# A nanobody against a DUF982 protein from Mesorhizobium

The target was a DUF982 domain-containing protein from Mesorhizobium, or possibly one domain of it: MAKRTWFYPEVRLLLGRERINVNSLEQAAQILMSDDWPLHDRTCEHAAEMLVKALLGDVDVVEARRAFEAAAKEARILVR

The starting binder was a nanobody (VHH) of 123 residues: QVQLQESGGGLVQAGGSLRLSCTASGRTFIILRMGWFRQAPGKEREFVATVRWFNGRTDYADSVKGRFTISRDNAKNTVYLQMNSLKPEDTAVYYCAAANTLEGNTPESFDYWGQGTQVTVSS

Predicted structure:
């Protein structure tokens, strides 16, 4: 059975001067793993694992979103 | 979901160098690290080197430290293994591997495998 790959509410980022609204596991993984992500620390590594596990169906989408949001907050790009 | 293709193997004299390449295709955004293993005849597959996808952290087997260098080119979904100062005991089939996880240097911790490329080091 295919697992849900989207989440709500979206995670809102300010990446440089660009506002980005993220509501899918794939988009989150792509942005987090990109060179544009400002801080690749341990919180970022945890978020990457959670996003990949959720994409593989091993973790709930909500838990992966929480980890992604925490990585965005740690990188100081989370917008509320 | 993920396909891995090795290249660069061959025959080389002791003291020589080779560079192996491995290109990933398919769902590459689920790959968190890539690496190399090798298997000599009659032996078990053994860890050689890994590199993490986005922070570049590397790890090496003790037997290859200082002689082999793993690197990656994210734009090409490719990892390289530069092998210098080759010895006859480096003779093996070299396998590219990729994982959905960040930890583990055993064959069981890797999820995707290439078909292997032969490296033969003559004395």
């Amino acid at each position: 059975m295919a697992k849900r790959t989207w989440f709500y509410p979206e995670v809102r980022l300010l990446l440089g001067r660009e506002r980005i609204n993220v509501n899918s596991l794939e988009q989150a993984a792509q942005i987090l793993m990109s060179d544009d992500w400002p801080l690749h620390d341990r919180t970022c590594e945890h978020a990457a694992e959670m996003l990949v596990k959720a994409l593989l169906g091993d973790v709930d989408v909500v838990e992966a979103r929480r980890a992604f949001e925490a990585a965005a907050k740690e990188a100081r790009i989370l917008v509320r | 979901q993920v396909q891995l293709q090795e290249s660069g193997g061959g025959l080389v004299q002791a003291g020589g160098s080779l560079r192996l390449s491995c290109t990933a295709s398919g769902r590459t955004f689920i790959i968190l690290r890539m690496g190399w293993f090798r298997q000599a005849p009659g032996k078990e597959r053994e860890f050689v080197a890994t590199v993490r996808w986005f922070n570049g952290r590397t790890d090496y087997a003790d037997s290859v430290k200082g002689r082999f260098t793993i690197s990656r080119d994210n734009a090409k979904n490719t990892v390289y293994l530069q092998m210098n100062s080759l010895k006859p005991e480096d003779t093996a089939v070299y396998y590219c591997a990729a994982a959905n996880t960040l930890e583990g240097n055993t064959p069981e911790s890797f999820d995707y495998w290439g078909q292997g490329t032969q490296v033969t080091v003559s004395s």

The site on the target was mostly helical. It combined nonpolar residues, including Met33, Ala48, Val52, Leu55 and Leu56, with the acidic Glu26, Glu45 and Glu49, while loops supplied Asp35 and His40. The nanobody met it with all three binding loops, CDR1, CDR2 and CDR3. Residues are numbered sequentially along each chain, not by an antibody scheme.

All structures and effects on binding were computed rather than measured, with each verdict resting on a structure prediction model's rating of the interface. Every nanobody mutant was compared with its parent sequence, the best design up to that point.

## The aromatic contacts and their neighbours

The first mutant was F54Q+N100L. In CDR2, Phe54 had rested against the target's Met33, His40, Glu45 and Ala48, and in CDR3, Asn100 had met its Val52 and Leu56. Predicted binding was essentially unchanged, and the parent sequence was retained. Gln54 kept target Met33 and hydrogen-bonded to His40, while Leu100 touched only target Leu56. The new polar bond may have offset the lost packing, although the two substitutions could also have masked each other.

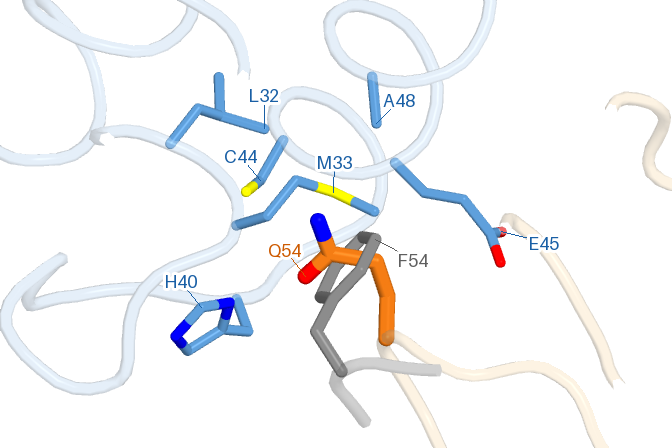
F54Q beside target Met33, His40, Glu45 and Ala48, with the old side chain in gray, the new one in orange and target residues in blue. Throughout, dashed lines are the polar contacts of just the one model drawn; only those that persist from model to model count as bonds in the text.

I30E placed an acid in CDR1, where Ile30 had only grazed the target's Val52, Leu55 and Leu56. It was predicted to diminish binding greatly, and the model could no longer place the nanobody with confidence. A carboxylate is costly to strip of water, and this nonpolar patch probably offered nothing in return.

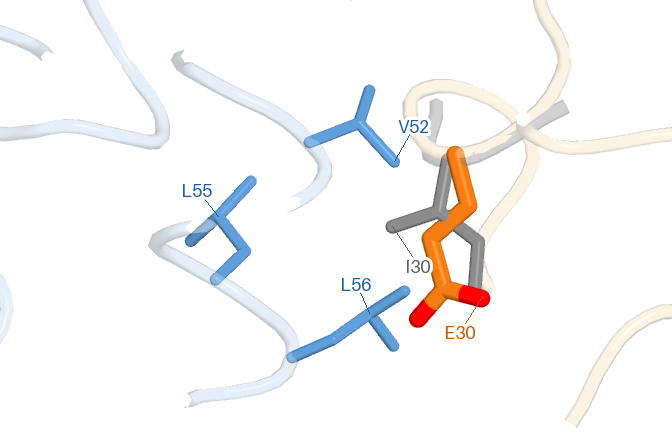
I30E with target Val52, Leu55 and Leu56.

F29Y+N55R altered Phe29, which had lain against target Glu26 and Leu55, and Asn55, which had hydrogen-bonded to target Glu45. This mutant was a better predicted binder and became the parent sequence. Tyr29 kept the old contacts and added target Ala29 and Gln30, and the binder's Ile30 settled onto target Val52. Arg55 lay against target Glu45 and Arg42, despite the latter's like charge. Broader packing by the ring or an added positive charge at an acidic site could have helped, but neither substitution was tested alone.

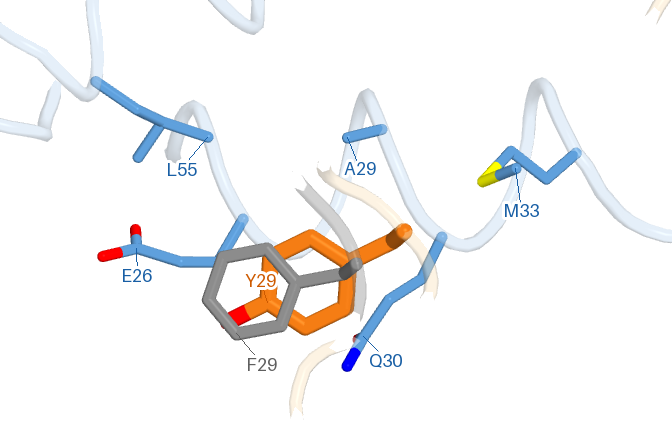
F29Y with target Glu26, Ala29, Gln30 and Leu55.

## CDR1 and the helical face

In Y29N+I31W, a small amide replaced the ring that had spanned target Glu26, Ala29, Gln30 and Leu55, and tryptophan replaced Ile31, which had brushed target Met33. The pair was far inferior by the score. Asn29 made only glancing contacts, Trp31 found no consistent partner, and the binder's Ile30 and Phe54 lost packing too. Removal of the ring plausibly loosened the interface, though the bulky tryptophan may have contributed.

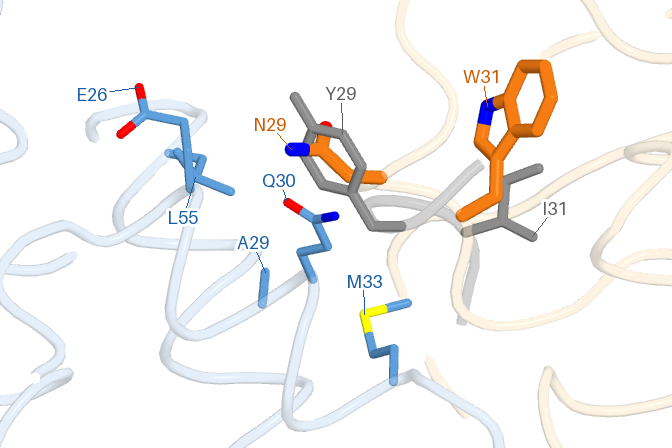
Y29N+I31W with target Glu26, Ala29, Gln30, Met33 and Leu55.

I30G removed the side chain that now rested on target Val52. The result was a much poorer predicted binder, with no reliable bound arrangement. Glycine offers no side chain to bury and makes a loop more flexible, and either effect could have unseated CDR1.

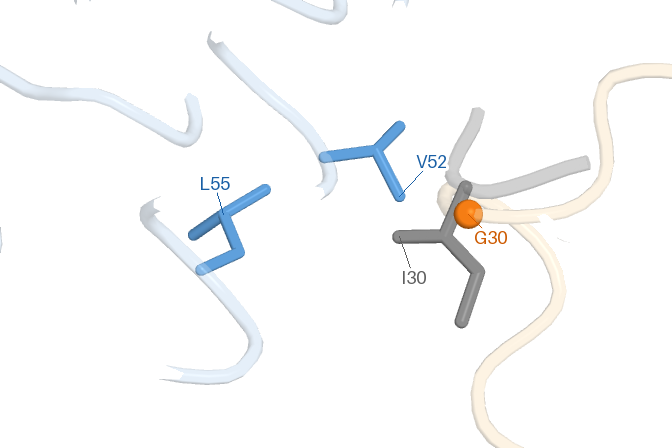
I30G with target Val52 and Leu55.

I30L exchanged the same isoleucine, with its contact to target Val52, for an isomer. The substitution was predicted to boost binding and was carried forward. Leu30 leaned on target Leu55 instead. Taken with the glutamate and glycine mutants, this suggested that the position needed a substantial nonpolar side chain, and that branching one carbon farther from the backbone suited the patch better.

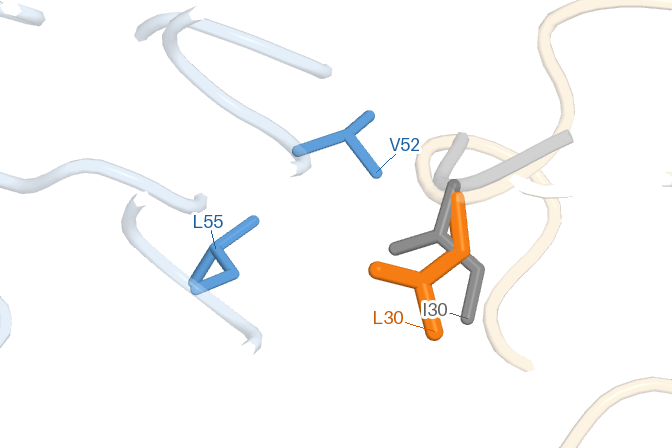
I30L with target Val52 and Leu55.

L32D changed the binder's Leu32, which had sat among target Ala48, Glu49 and Val52. By the model, this mutant was far less likely to bind, and its position on the target was uncertain. Aspartate probably both sacrificed hydrophobic contact and brought a negative charge close to the target's Glu45 and Glu49.

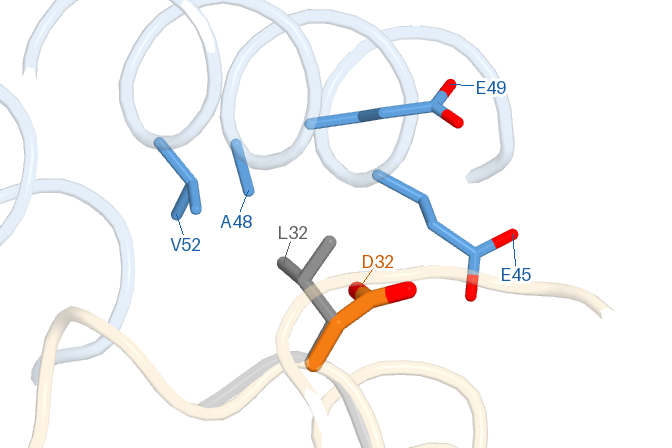
L32D, overlaid on the parent's pose, with target Glu45, Ala48, Glu49 and Val52.

L32T offered a small, uncharged residue in place of the same leucine against target Ala48, Glu49 and Val52. Predicted binding was again sharply diminished. Thr32 scarcely reached target Glu49 and Val52. Avoiding a charge was therefore not enough, and the position seemed to need leucine's length and nonpolar surface.

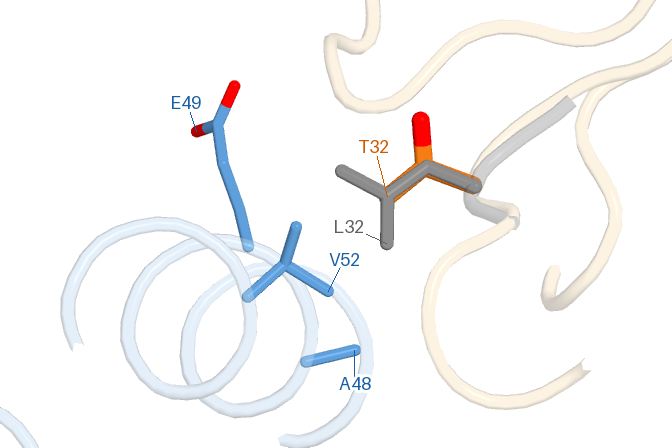
L32T with target Ala48, Glu49 and Val52.

Y29R put a positive charge where the tyrosine had covered target Glu26, Ala29, Gln30 and Leu55. The mutant was inferior by the score. Arg29 formed a salt bridge with target Glu26 but gave up the other partners, and the binder's Phe54 lost part of its packing. An ion pair, which water weakens when it is exposed, apparently could not replace the broad contact of a ring.

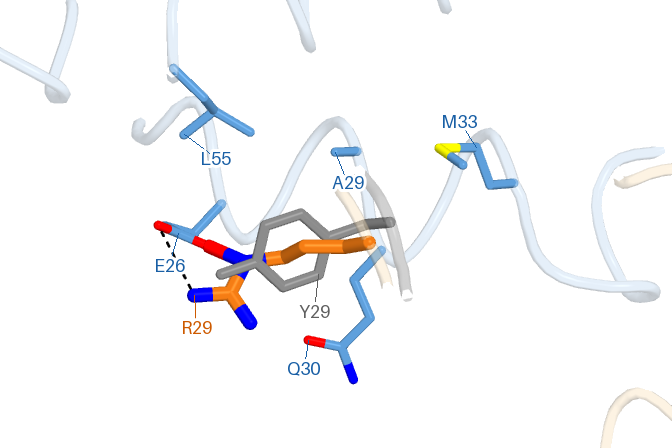
Y29R with target Glu26, Ala29, Gln30 and Leu55.

## CDR2 and the surface around target His40

F54D introduced a short acid in place of Phe54, whose ring had contacted the target's Leu32, Met33, His40, Cys44, Glu45 and Ala48. The model rated this mutant more likely to bind, and it became the parent sequence. Asp54 touched only target His40, but other binder residues gained packing: Leu30 on target Leu56, Leu32 on target Met33, and Arg52 on target Glu45. The binder's Arg55 also left target Asp41 and the like-charged Arg42. For all its contacts, the ring may have kept the rest of the interface from seating well.

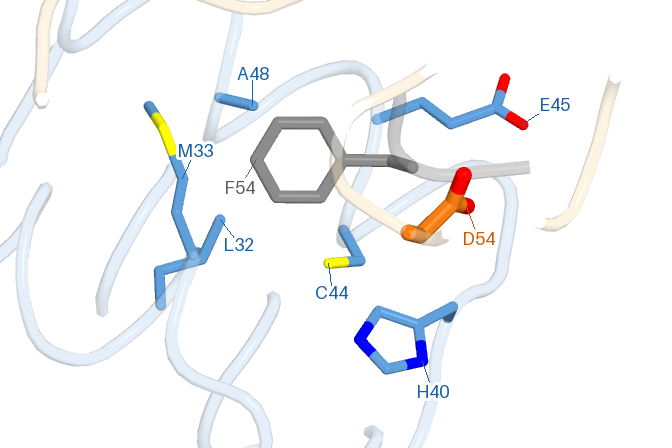
F54D with target Leu32, Met33, His40, Cys44, Glu45 and Ala48.

R27E+D54F reversed the charge of Arg27, a CDR1 residue that had skimmed target Leu55, and put phenylalanine back where Asp54 had touched target His40. This was a poorer predicted binder. The nanobody shifted, Phe54 recovered its former partners, and Arg55 returned to target Arg42, while the packing gained with Asp54 disappeared. The reversal supported the idea that the ring hindered seating, though R27E may have carried its own cost.

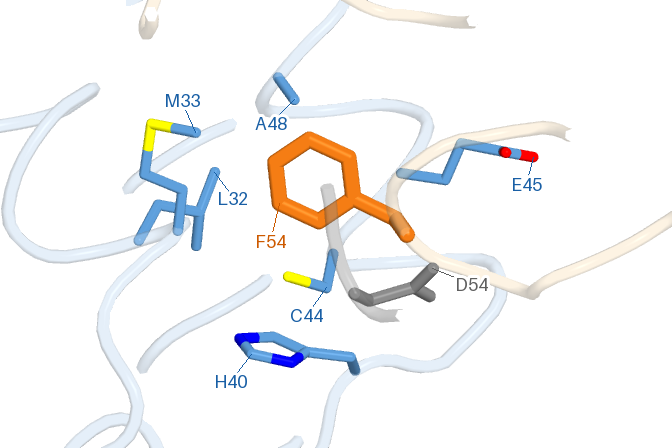
D54F with target Leu32, Met33, His40, Cys44, Glu45 and Ala48.

I31L+W53Y changed Ile31, at the fringe of target Met33, and Trp53, which had lain across target Met33, His40, Cys44 and Ala48. The mutant was about level with the parent by the score and was not adopted. Leu31 remained peripheral, and Tyr53 retained target Met33 and Ala48. The binder's Arg57 gained a salt bridge to target Glu45, while its framework residue Asn74 lost a hydrogen bond to target Asp35. A smaller aromatic ring seemed able to supply the essential packing.

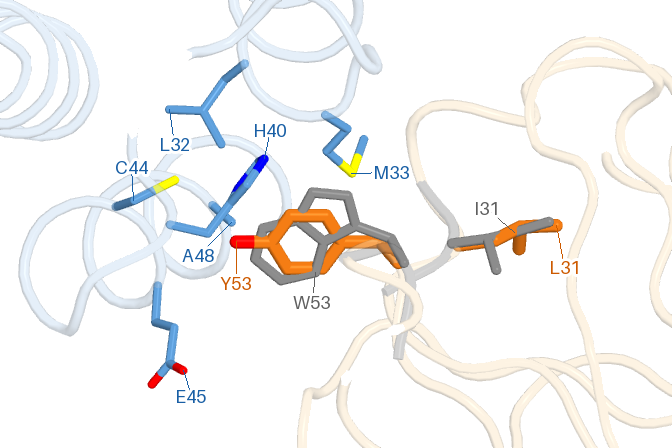
I31L+W53Y with target Met33, His40, Cys44 and Ala48.

W53I set a branched aliphatic residue in place of the same ring over target Met33, His40, Cys44 and Ala48. It was predicted to diminish binding. Ile53 made only slight contact with target Met33, and the binder's Arg55 and Asn74 lost their salt bridge and hydrogen bond to target Asp35, which paired with binder Arg72 instead. Compared with the tyrosine mutant, this implied that a broad, flat ring mattered more than hydrophobicity alone.

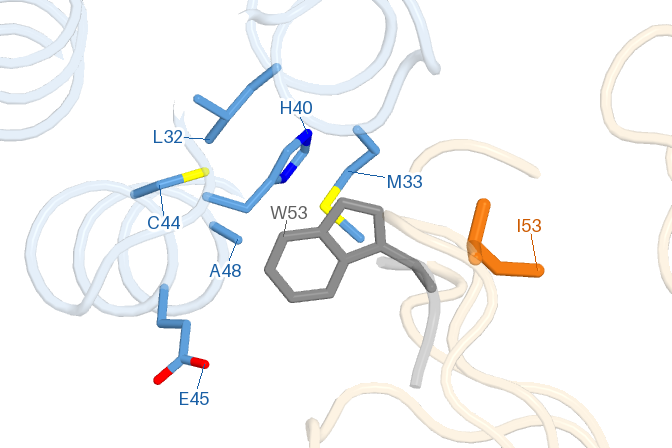
W53I with target Met33, His40, Cys44 and Ala48.

## Along the target from Glu45 to Leu56

L32F enlarged the binder's Leu32, by now nestled among target Met33, Ala48, Glu49 and Val52. The mutant was far less likely to bind, by the model. Phe32 touched the very same residues, so the contacts did not explain the loss. Together with the aspartate and threonine results, it suggested a space closely matched to leucine's size and shape.

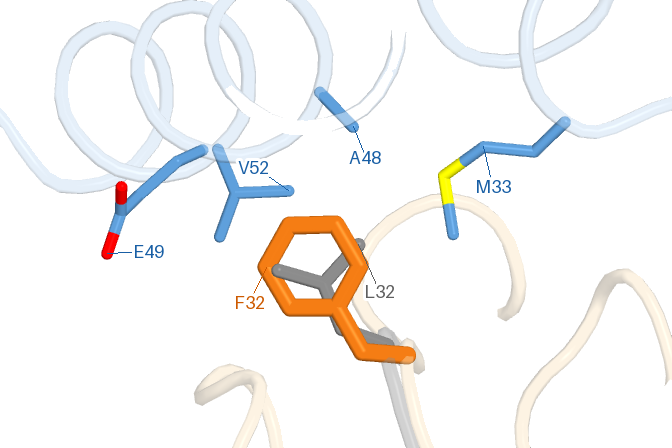
L32F with target Met33, Ala48, Glu49 and Val52.

R52S removed a CDR2 arginine that had lain against target Glu45 and formed a salt bridge with it. Predicted binding hardly moved, and the parent sequence stayed. Ser52 had no lasting contact with the target, but the binder's Arg57 took up a salt bridge with Glu45, which probably compensated.

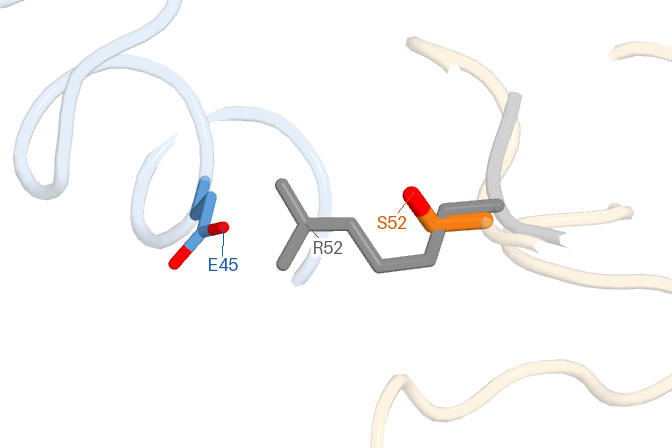
R52S with target Glu45.

N100T exchanged one small polar residue for another in CDR3, where Asn100 had rested on target Val52 and Leu56. The mutant was neither clearly superior nor inferior by the score, and asparagine was kept. Thr100 met the same partners, suggesting that this contact did not depend on the amide.

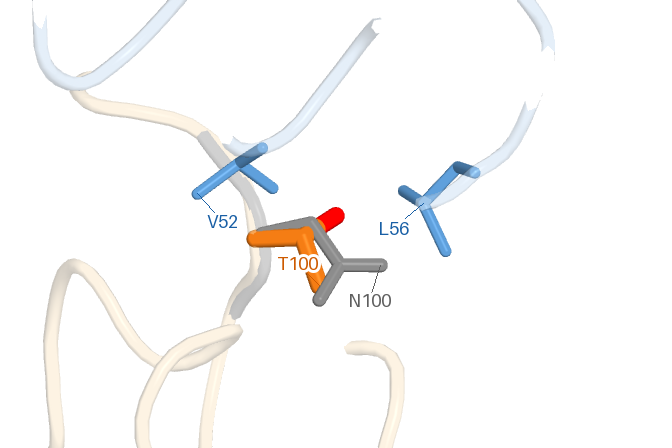
N100T with target Val52 and Leu56.

L30P put proline in CDR1, where Leu30 had engaged target Leu55 and Leu56. It made a much poorer predicted binder. Pro30 contacted target Met33, Val52 and Leu55, but the adjacent Tyr29 traded target Glu26 and Gln30 for Leu56, and Asn74 lost its bond to target Asp35. Although proline is nonpolar, its constrained backbone probably reshaped the loop and displaced the tyrosine.

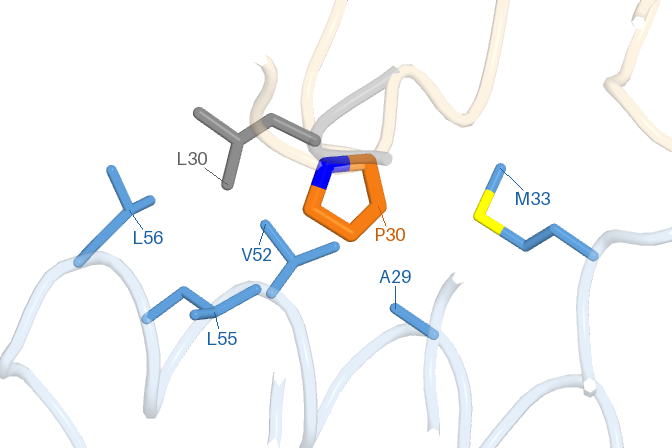
L30P with target Met33, Val52, Leu55 and Leu56.

## The interface as a whole

The best design carried F29Y+I30L+F54D+N55R: QVQLQESGGGLVQAGGSLRLSCTASGRTYLILRMGWFRQAPGKEREFVATVRWDRGRTDYADSVKGRFTISRDNAKNTVYLQMNSLKPEDTAVYYCAAANTLEGNTPESFDYWGQGTQVTVSS

It was a far better predicted binder than the starting nanobody, and its interface was modelled with confidence.

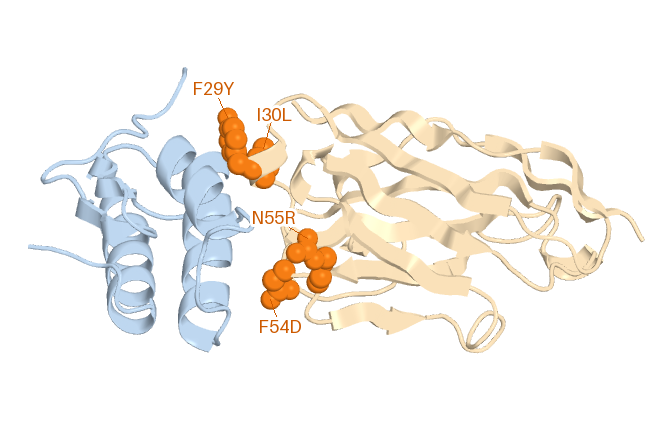
The final complex, with the target in pale blue, the binder in pale orange and the side chains that differ from the start as orange spheres.

Against this target, the predictions favored a closely fitted, largely nonpolar CDR1. Binder position 29 did best with an aromatic ring reaching from target Glu26 to Leu55. Leucine was preferred at position 30, against target Leu55 and Leu56, and at position 32, among target Met33, Ala48, Glu49 and Val52. These two positions were especially sensitive: acids, smaller residues, proline at 30 and phenylalanine at 32 all greatly diminished predicted binding.

In CDR2, the predictions favored an aromatic residue at 53, over target Met33 and Ala48, beside a small aspartate at 54. Isoleucine at 53 and phenylalanine at 54 were poorer choices. Around this core, the binder's Arg55 and Asn74 engaged target Asp35, and an arginine at either 52 or 57 could pair with target Glu45, while position 100 in CDR3 accepted asparagine or threonine. The exchanges to avoid, by the model, were those that gave up fitted packing, even where they brought a new salt bridge, as arginine at position 29 did.